Reshaping an antibody against a Pcc1-like subunit

The binder covers a surface with three parts: an exposed strand edge, a loop with charged and polar neighbours, and a helix face rich in leucine and tyrosine. The target is the KEOPS complex Pcc1-like subunit from Ignisphaera aggregans, and the binder is an antibody Fv. All structures and outcomes here come from computation, with no laboratory measurement.

Target sequence: MSYKDYQVEITLCYENEYEKLLLNIIEKSLKAEAINPINSTRAKIELTKIEKCLKIYEEADSLSHIRAITNSYLYLIYTIQKTIDTINNIKQH

Starting design: VH: EVKLVESGGDLVKPGGSLKLSCAASGFTFSSYRMSWVRQTPDKRLEWVATISSEGDSTYYPDSVKGRFTISRDNAKNTLYLQMSSLKSEDTAMYYCARLFGLFNYSMDYWGQGTTVTVSS VL: DIELTQSPSSLTVTAGEKVTMSCKSSQSIDDGYNKVIFPTWYQQKPGQPPKLLIYWAMFRYSGVPDRFTGSGSGRDFTLTISSVQAEDLAVYYCQNSDRHSSTFGAGTKLELK

Backbone model:
Amino acid sequence: MSYKDYQVEITLCYENEYEKLLLNIIEKSLKAEAINPINSTRAKIELTKIEKCLKIYEEADSLSHIRAITNSYLYLIYTIQKTIDTINNIKQH
Amino acid sequence: EVKLVESGGDLVKPGGSLKLSCAASGFTFSSYRMSWVRQTPDKRLEWVATISSEGDSTYYPDSVKGRFTISRDNAKNTLYLQMSSLKSEDTAMYYCARLFGLFNYSMDYWGQGTTVTVSS
Amino acid sequence: DIELTQSPSSLTVTAGEKVTMSCKSSQSIDDGYNKVIFPTWYQQKPGQPPKLLIYWAMFRYSGVPDRFTGSGSGRDFTLTISSVQAEDLAVYYCQNSDRHSSTFGAGTKLELK
Repeated sequence: MSYKDYQVEITLCYENEYEKLLLNIIEKSLKAEAINPINSTRAKIELTKIEKCLKIYEEADSLSHIRAITNSYLYLIYTIQKTIDTINNIKQH
Repeated sequence: EVKLVESGGDLVKPGGSLKLSCAASGFTFSSYRMSWVRQTPDKRLEWVATISSEGDSTYYPDSVKGRFTISRDNAKNTLYLQMSSLKSEDTAMYYCARLFGLFNYSMDYWGQGTTVTVSS
Repeated sequence: DIELTQSPSSLTVTAGEKVTMSCKSSQSIDDGYNKVIFPTWYQQKPGQPPKLLIYWAMFRYSGVPDRFTGSGSGRDFTLTISSVQAEDLAVYYCQNSDRHSSTFGAGTKLELK
């Protein structure tokens, strides 16, 4: 039975030195999260760094599964950005 | 503190040309992608053009490709839209918008807009 | 190209009510896969430019009140205002955007009785 169900592609591109630092941290954190047991998921996750961009590519056999994976990744990115923004505000004040 | 101010909107005849400007302040302009977005009289929003932070990449929808040129002068903190071969369908309020880097190309600051009217 | 259909075109409600509005993306098949997107929501008050509310379908932009919540299921995305305030009178737009292009929905107008 062929699985051609759902895909997500999110591309994060930096435009300045602050975002470049942020993207490096995001990449490392996402790579650590992408290590999953192969057999327990019907999903494929690829992280690709090209020029100024990190591409997050996902395939999954169900909508609920791909949304759960993607929401987890988006929350991690959001949290990293909020944490680093908070550190920068503290240093400025 | 972030401020975007569009100017150059005018009444022009079909086939005419017009150049819009957007003055940016309160942020490091050269670090951000920028877009033009227009709002037609029926209140629909339509993306018009995007330019990379360094100005080396530009993007347009088919509706304006070949007629409009987005450009920027990072030394003057100014974004431009050169419009030519104007049509009545180009009548709109034109907004300058800043794209917020990593956020799926969302536009976090918009100017007040400048009105372009193309009429006989 | 993904098209965005917003519904309803307008809503009239009483202050304090819960409001939900919808943004539905057209089906996009890429190499046999259903493409899933994470749209942006904007608020435009009368006489003002649009303001960013929600990005990636669910995150509030800085300074946006907690009463605004974004969510999605399949190709259906919703913006919910848990208790409408007088200042929420606006047109709400959804957007799908990537590096090369951007598409907006037609908007949902929110009015107060």

Numbering runs sequentially along each chain. Binder residues are marked VH or VL, and unmarked residues belong to the target. The starting design is the first lead.

Round 1. What happens with tryptophan in place of VH Glu54, threonine in place of VL Lys35 and isoleucine in place of VL Phe59?

Result: Predicted affinity falls, and the starting design stays. VH Trp54 rests on Glu15 and Asn16 but gives up the salt bridge to Lys52. In CDR-L2, VL Phe59 lies across Leu74, Tyr75 and Tyr78, whereas isoleucine reaches only Tyr78. These losses may outweigh a new hydrogen bond from VL Thr35 to Gln7.

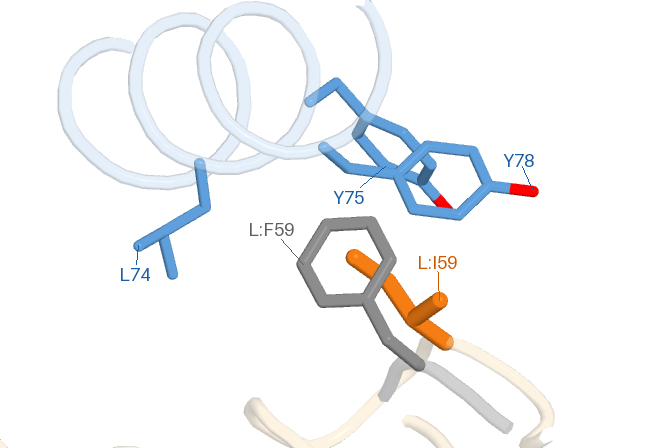
Isoleucine in place of VL Phe59 beside Leu74, Tyr75 and Tyr78, with the old side chain gray, the new one orange and the target blue. Only one of the repeated predictions is pictured each time, with dashes for its possible hydrogen bonds; the description keeps to bonds found in a majority of the models.

Round 2. How does the design fare with threonine in place of VH Phe100 and serine in place of VL Asp30?

Result: It is expected to be a stronger binder and becomes the current lead. In CDR-H3, VH Phe100 only grazes Gln81, while threonine hydrogen bonds to Glu19, a natural partner for a hydroxyl. In CDR-L1, VL Ser30 hydrogen bonds to Gln7, which the aspartate holds through a backbone bond. Either change could be responsible.

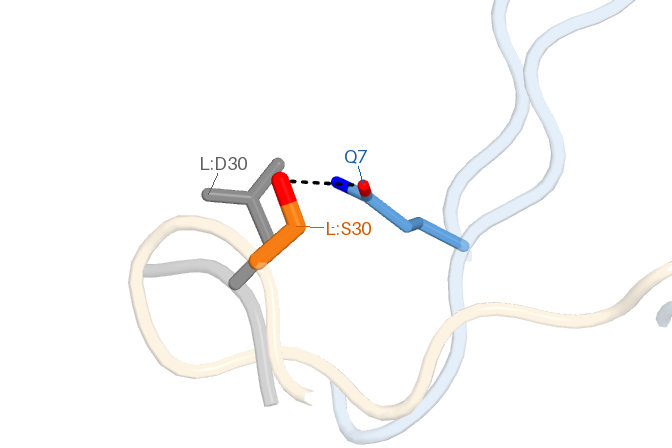
Serine in place of VL Asp30, next to Gln7.

Round 3. What about phenylalanine in place of both VH Thr100 and VH Leu102, with isoleucine in place of VL Val36?

Result: This variant scores below the current lead and is dropped. VH Phe102 adds Tyr18 and Gln81 to the leucine's packing on Glu19 and Leu22, and VL Ile36 trades Tyr6 for Leu63. VH Phe100 cannot make the hydrogen bond to Glu19, a plausible cost.

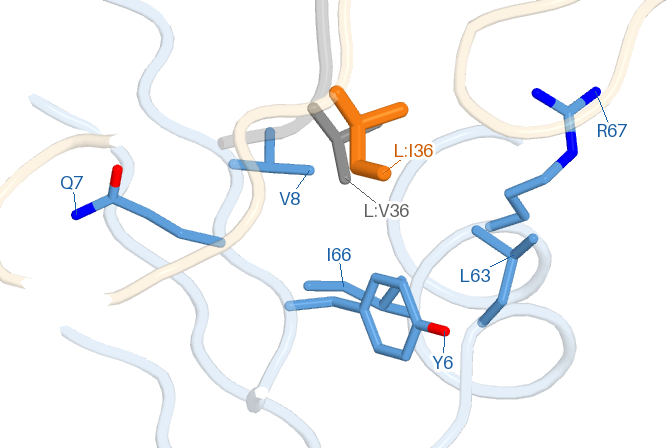
Isoleucine in place of VL Val36, near Tyr6, Gln7, Val8 and Leu63.

Round 4. What follows from glutamine in place of VH Ser31 and tyrosine in place of VL Phe59?

Result: A weaker binder is predicted, so neither change stays. VH Gln31 holds Asn16 as serine does. VL Tyr59 keeps the helix packing and adds a hydrogen bond to the Tyr75 backbone. These contacts do not explain the decline, though elsewhere VL Trp56 loses Leu12.

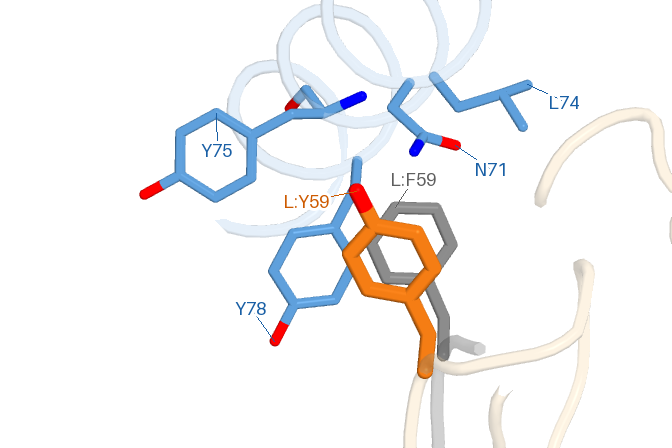
Tyrosine in place of VL Phe59, beside Leu74, Tyr75 and Tyr78.

Round 5. What comes of leucine in place of VH Phe103, lysine in place of VL Tyr33 and serine in place of VL Arg99?

Result: Predicted affinity rises, and all three changes enter the current lead. In CDR-L1, VL Lys33 retains most of the tyrosine's packing, on Lys4, Tyr6, Gln7 and Glu59, and turns the hydrogen bond with Glu59 into a salt bridge. A long chain with a positive tip seems suited to this spot, although the change is not tested alone. VH position 103 has no lasting contact either way, and VL Ser99 gives up packing on Cys13 and Cys53.

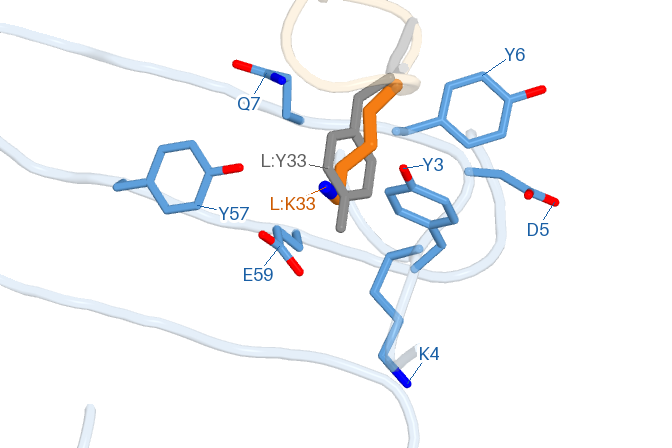
Lysine in place of VL Tyr33, among Lys4, Tyr6, Gln7 and Glu59.

Round 6. What is the effect of isoleucine in place of VL Asn34 and leucine in place of VL Ser101?

Result: The pair scores below the current lead and is set aside. VL Ile34 keeps the backbone pairing with Asp5 and Gln7 but loses the side-chain bond to the Asp5 backbone. VL position 101 stays clear of the target. Farther off, the salt bridges to Glu15 and Lys52 and the bond to Glu19 disappear, which may matter more.

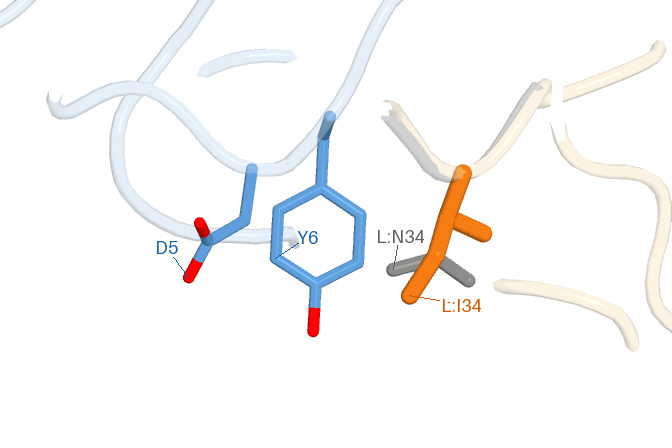
Isoleucine in place of VL Asn34, beside Asp5 and Tyr6.

Round 7. What happens with serine in place of VH Glu54, proline in place of VH Met107 and glycine in place of VL Lys33?

Result: Predicted affinity falls sharply, and the current lead stands. The salt bridges to Lys52 and Glu59 both go, and glycine has no side chain to replace the lysine's packing. VH Pro107, like the methionine, makes no steady contact, but it may distort CDR-H3, which loses bonds to Glu19 and Thr11.

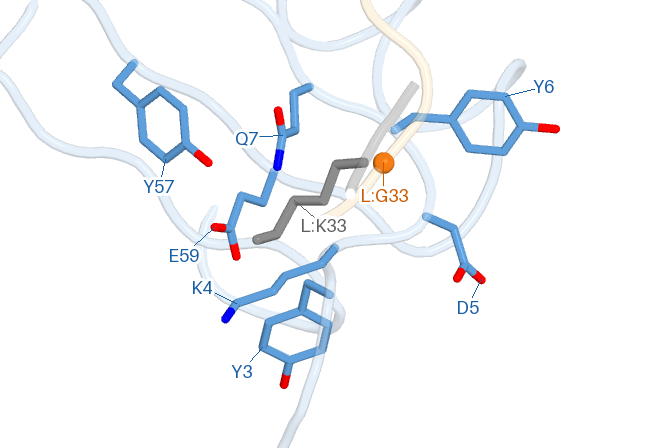
Glycine in place of VL Lys33, near Lys4, Asp5 and Glu59.

Round 8. How does leucine in place of VL Ile29 combine with isoleucine in place of VL Asn34?

Result: The design scores about level with the current lead, which is kept. VL position 29 does not engage the target with either residue. VL Ile34 again preserves backbone pairing and packing on Tyr6, suggesting that the asparagine's side-chain bond is dispensable.

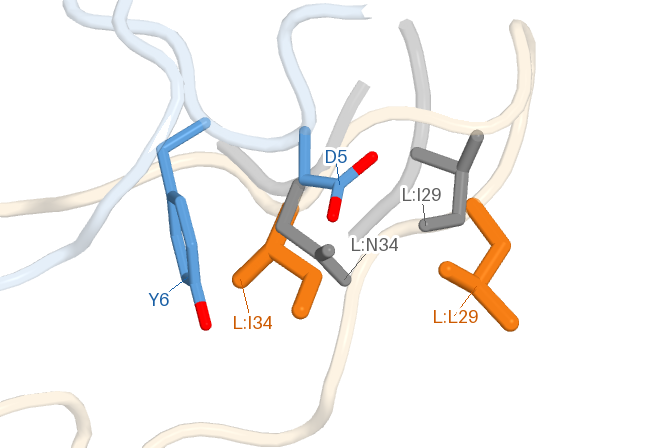
Isoleucine in place of VL Asn34 and leucine in place of VL Ile29, with Asp5 and Tyr6.

Round 9. What about asparagine in place of VH Ser53, valine in place of VH Glu54 and isoleucine in place of VL Met58?

Result: This is expected to be a weaker binder and is not kept. In CDR-H2, VH Asn53 loses one of the serine's hydrogen bonds to Glu15, and VH Val54 cannot pair with Lys52. VL Met58 spans Asn71, Leu74 and Tyr75, while the shorter isoleucine just brushes Asn71. Each loss could contribute.

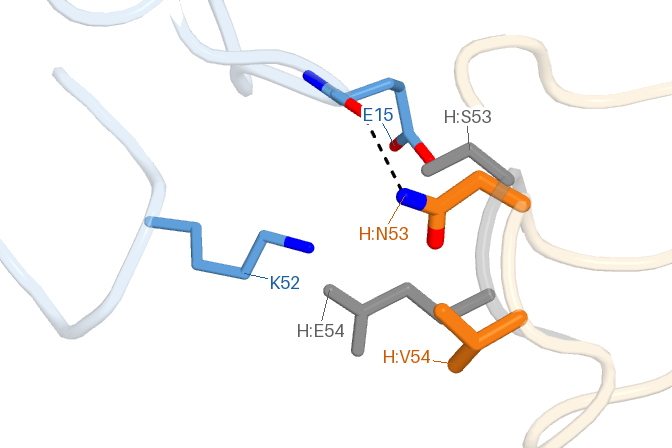
Asparagine in place of VH Ser53 and valine in place of VH Glu54, near Glu15 and Lys52.

Round 10. What comes of aspartate in place of VH Thr100, glutamine in place of VH Tyr105 and leucine in place of VL Phe59?

Result: The variant scores far below the current lead and is discarded. VH Asp100 replaces the hydrogen bond to Glu19 with a nearby negative charge, which probably repels it. VH Gln105 lacks the tyrosine's bonds to the Thr11 and Cys13 backbone, and VL Leu59 loses Leu74.

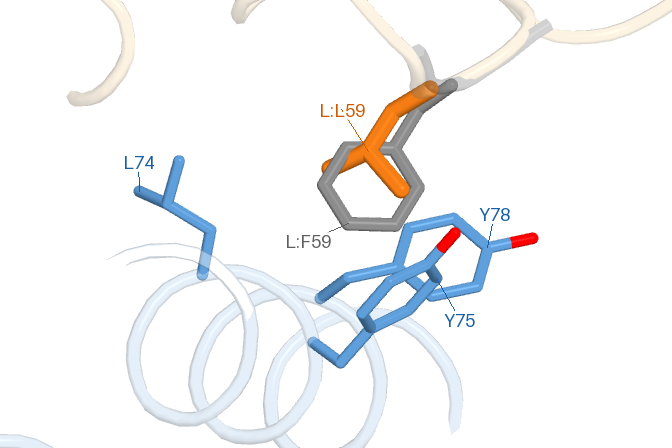
Leucine in place of VL Phe59, beside Leu74, Tyr75 and Tyr78.

Round 11. What happens with leucine in place of VL Ile29, isoleucine in place of VL Asn34 and arginine in place of VL Ser99?

Result: Predicted affinity is essentially unchanged, as is the current lead. This repeats round 8 with the arginine restored, and its renewed packing on Cys13 and Cys53 brings no evident benefit. The gain in round 5 therefore more likely comes from VL Lys33 or VH Leu103.

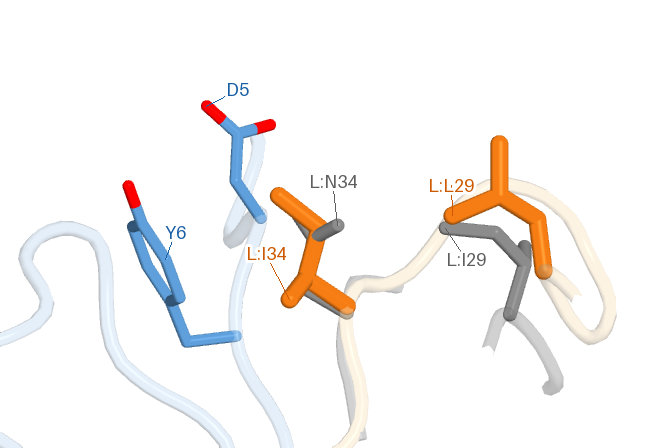
Isoleucine in place of VL Asn34 and leucine in place of VL Ile29, shown with Asp5 and Tyr6.

Round 12. What is the effect of valine in place of VH Asp108 and leucine in place of VL Ser101?

Result: Predicted affinity falls, so both are left behind. Neither position holds the target before or after, yet VH Tyr105 loses both backbone bonds, hinting at an indirect effect on loop shape. VL Leu101 also features in round 6, making it a suspect.

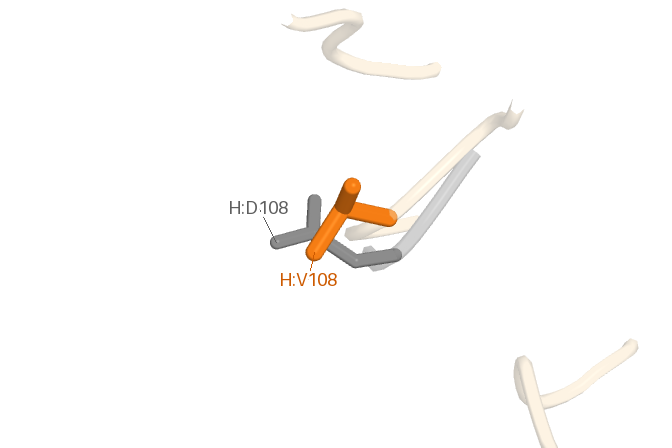
Valine in place of VH Asp108, with no target residue near enough to draw.

Round 13. How does the design fare with lysine in place of VH Arg33 and tyrosine in place of VL Val36?

Result: It is expected to be a much weaker binder and is dropped. In CDR-H1, the arginine forms a salt bridge with Glu15, which lysine hardly reaches despite its matching charge. VL Tyr36 gains Leu63 but loses Val8 and the backbone pairing with Gln7, perhaps because the ring is too bulky.

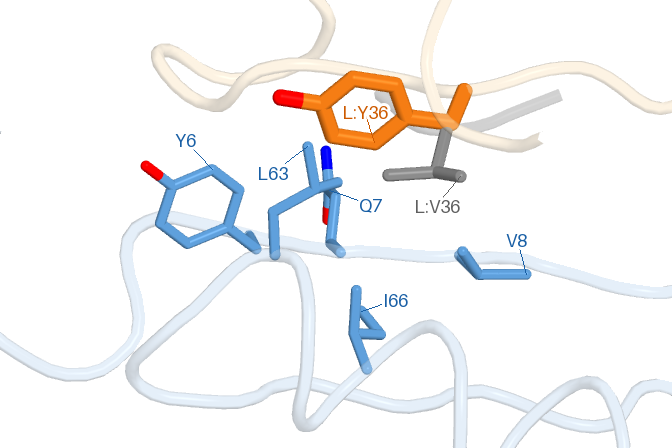
Tyrosine in place of VL Val36, near Tyr6, Gln7, Val8 and Leu63.

Round 14. What follows from lysine in place of VH Thr100 and tryptophan in place of VL Phe59?

Result: Predicted affinity falls steeply, and the current lead remains. Lysine might seem a match for Glu19, but it finds no stable partner and the threonine's bond is lost. VL Trp59 covers the same three helix residues as phenylalanine. Backbone bonds from VH Ser31 to Asn16 and VH Ser53 to Glu15 also vanish, suggesting a wider shift.

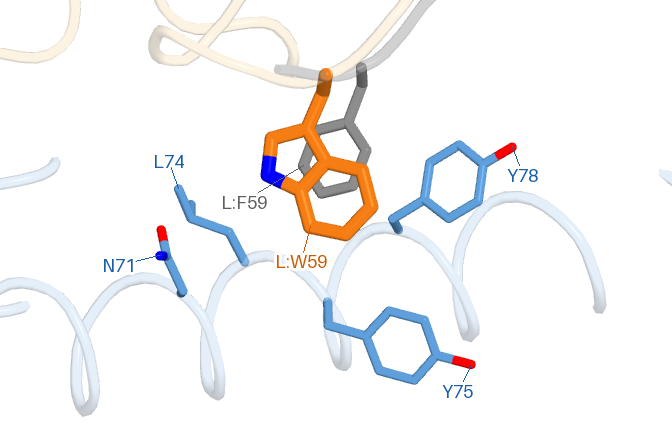
Tryptophan in place of VL Phe59, beside Leu74, Tyr75 and Tyr78.

Round 15. What about tyrosine in place of VH Ser30, glutamate in place of VL Asp31 and arginine in place of VL Tyr55?

Result: The design scores far below the current lead and is not kept. The first two positions have little contact before or after. In the framework, VL Arg55 exchanges packing on Tyr78 for a hydrogen bond to Gln81, and VH Tyr105 loses its backbone bonds. Both may contribute to the fall.

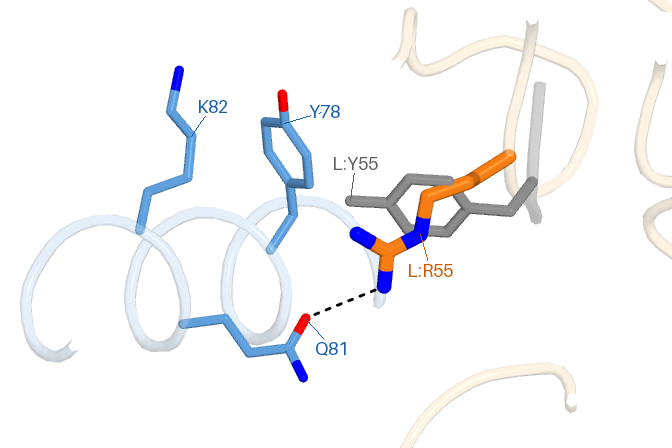
Arginine in place of VL Tyr55, near Tyr78, Gln81 and Lys82.

The best design comes from round 5 and is predicted to bind far more strongly than the start. It carries VH Thr100 and VH Leu103, with VL Ser30, VL Lys33 and VL Ser99.

Final design: VH: EVKLVESGGDLVKPGGSLKLSCAASGFTFSSYRMSWVRQTPDKRLEWVATISSEGDSTYYPDSVKGRFTISRDNAKNTLYLQMSSLKSEDTAMYYCARLTGLLNYSMDYWGQGTTVTVSS VL: DIELTQSPSSLTVTAGEKVTMSCKSSQSISDGKNKVIFPTWYQQKPGQPPKLLIYWAMFRYSGVPDRFTGSGSGRDFTLTISSVQAEDLAVYYCQNSDSHSSTFGAGTKLELK

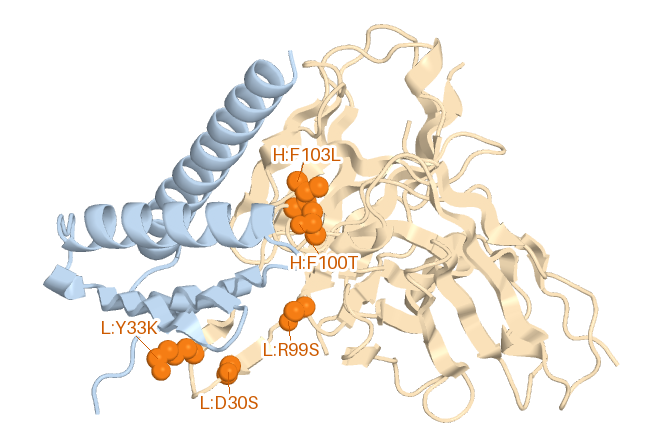
The final complex, with the target pale blue, the binder pale orange and the side chains that differ from the start as orange spheres.

What does this target want? Since changes come in groups, credit to single residues is tentative. Along the strand edge, the predictions favor backbone pairing through VL positions 34 and 36, with asparagine or isoleucine at the first and a compact valine at the second. Nearby, they favor VL Ser30 at Gln7 and a long, positive VL Lys33 at Glu59.

Around the loop, they favor precisely placed polar groups: VH Arg33 and VH Ser53 at Glu15, acidic VH Glu54 at Lys52, the small hydroxyl of VH Thr100 at Glu19, and VH Tyr105 at the Thr11 and Cys13 backbone. Over the helix face, they favor keeping the aromatic and hydrophobic cover of VL Phe38, VL Tyr55, VL Trp56, VL Met58 and VL Phe59.

The predictions argue against removing salt bridges, putting charge or bulk at VH position 100, crowding VL position 36 or replacing VL Phe59. They also advise caution with hydrophobic changes at CDR3 positions that never touch the target.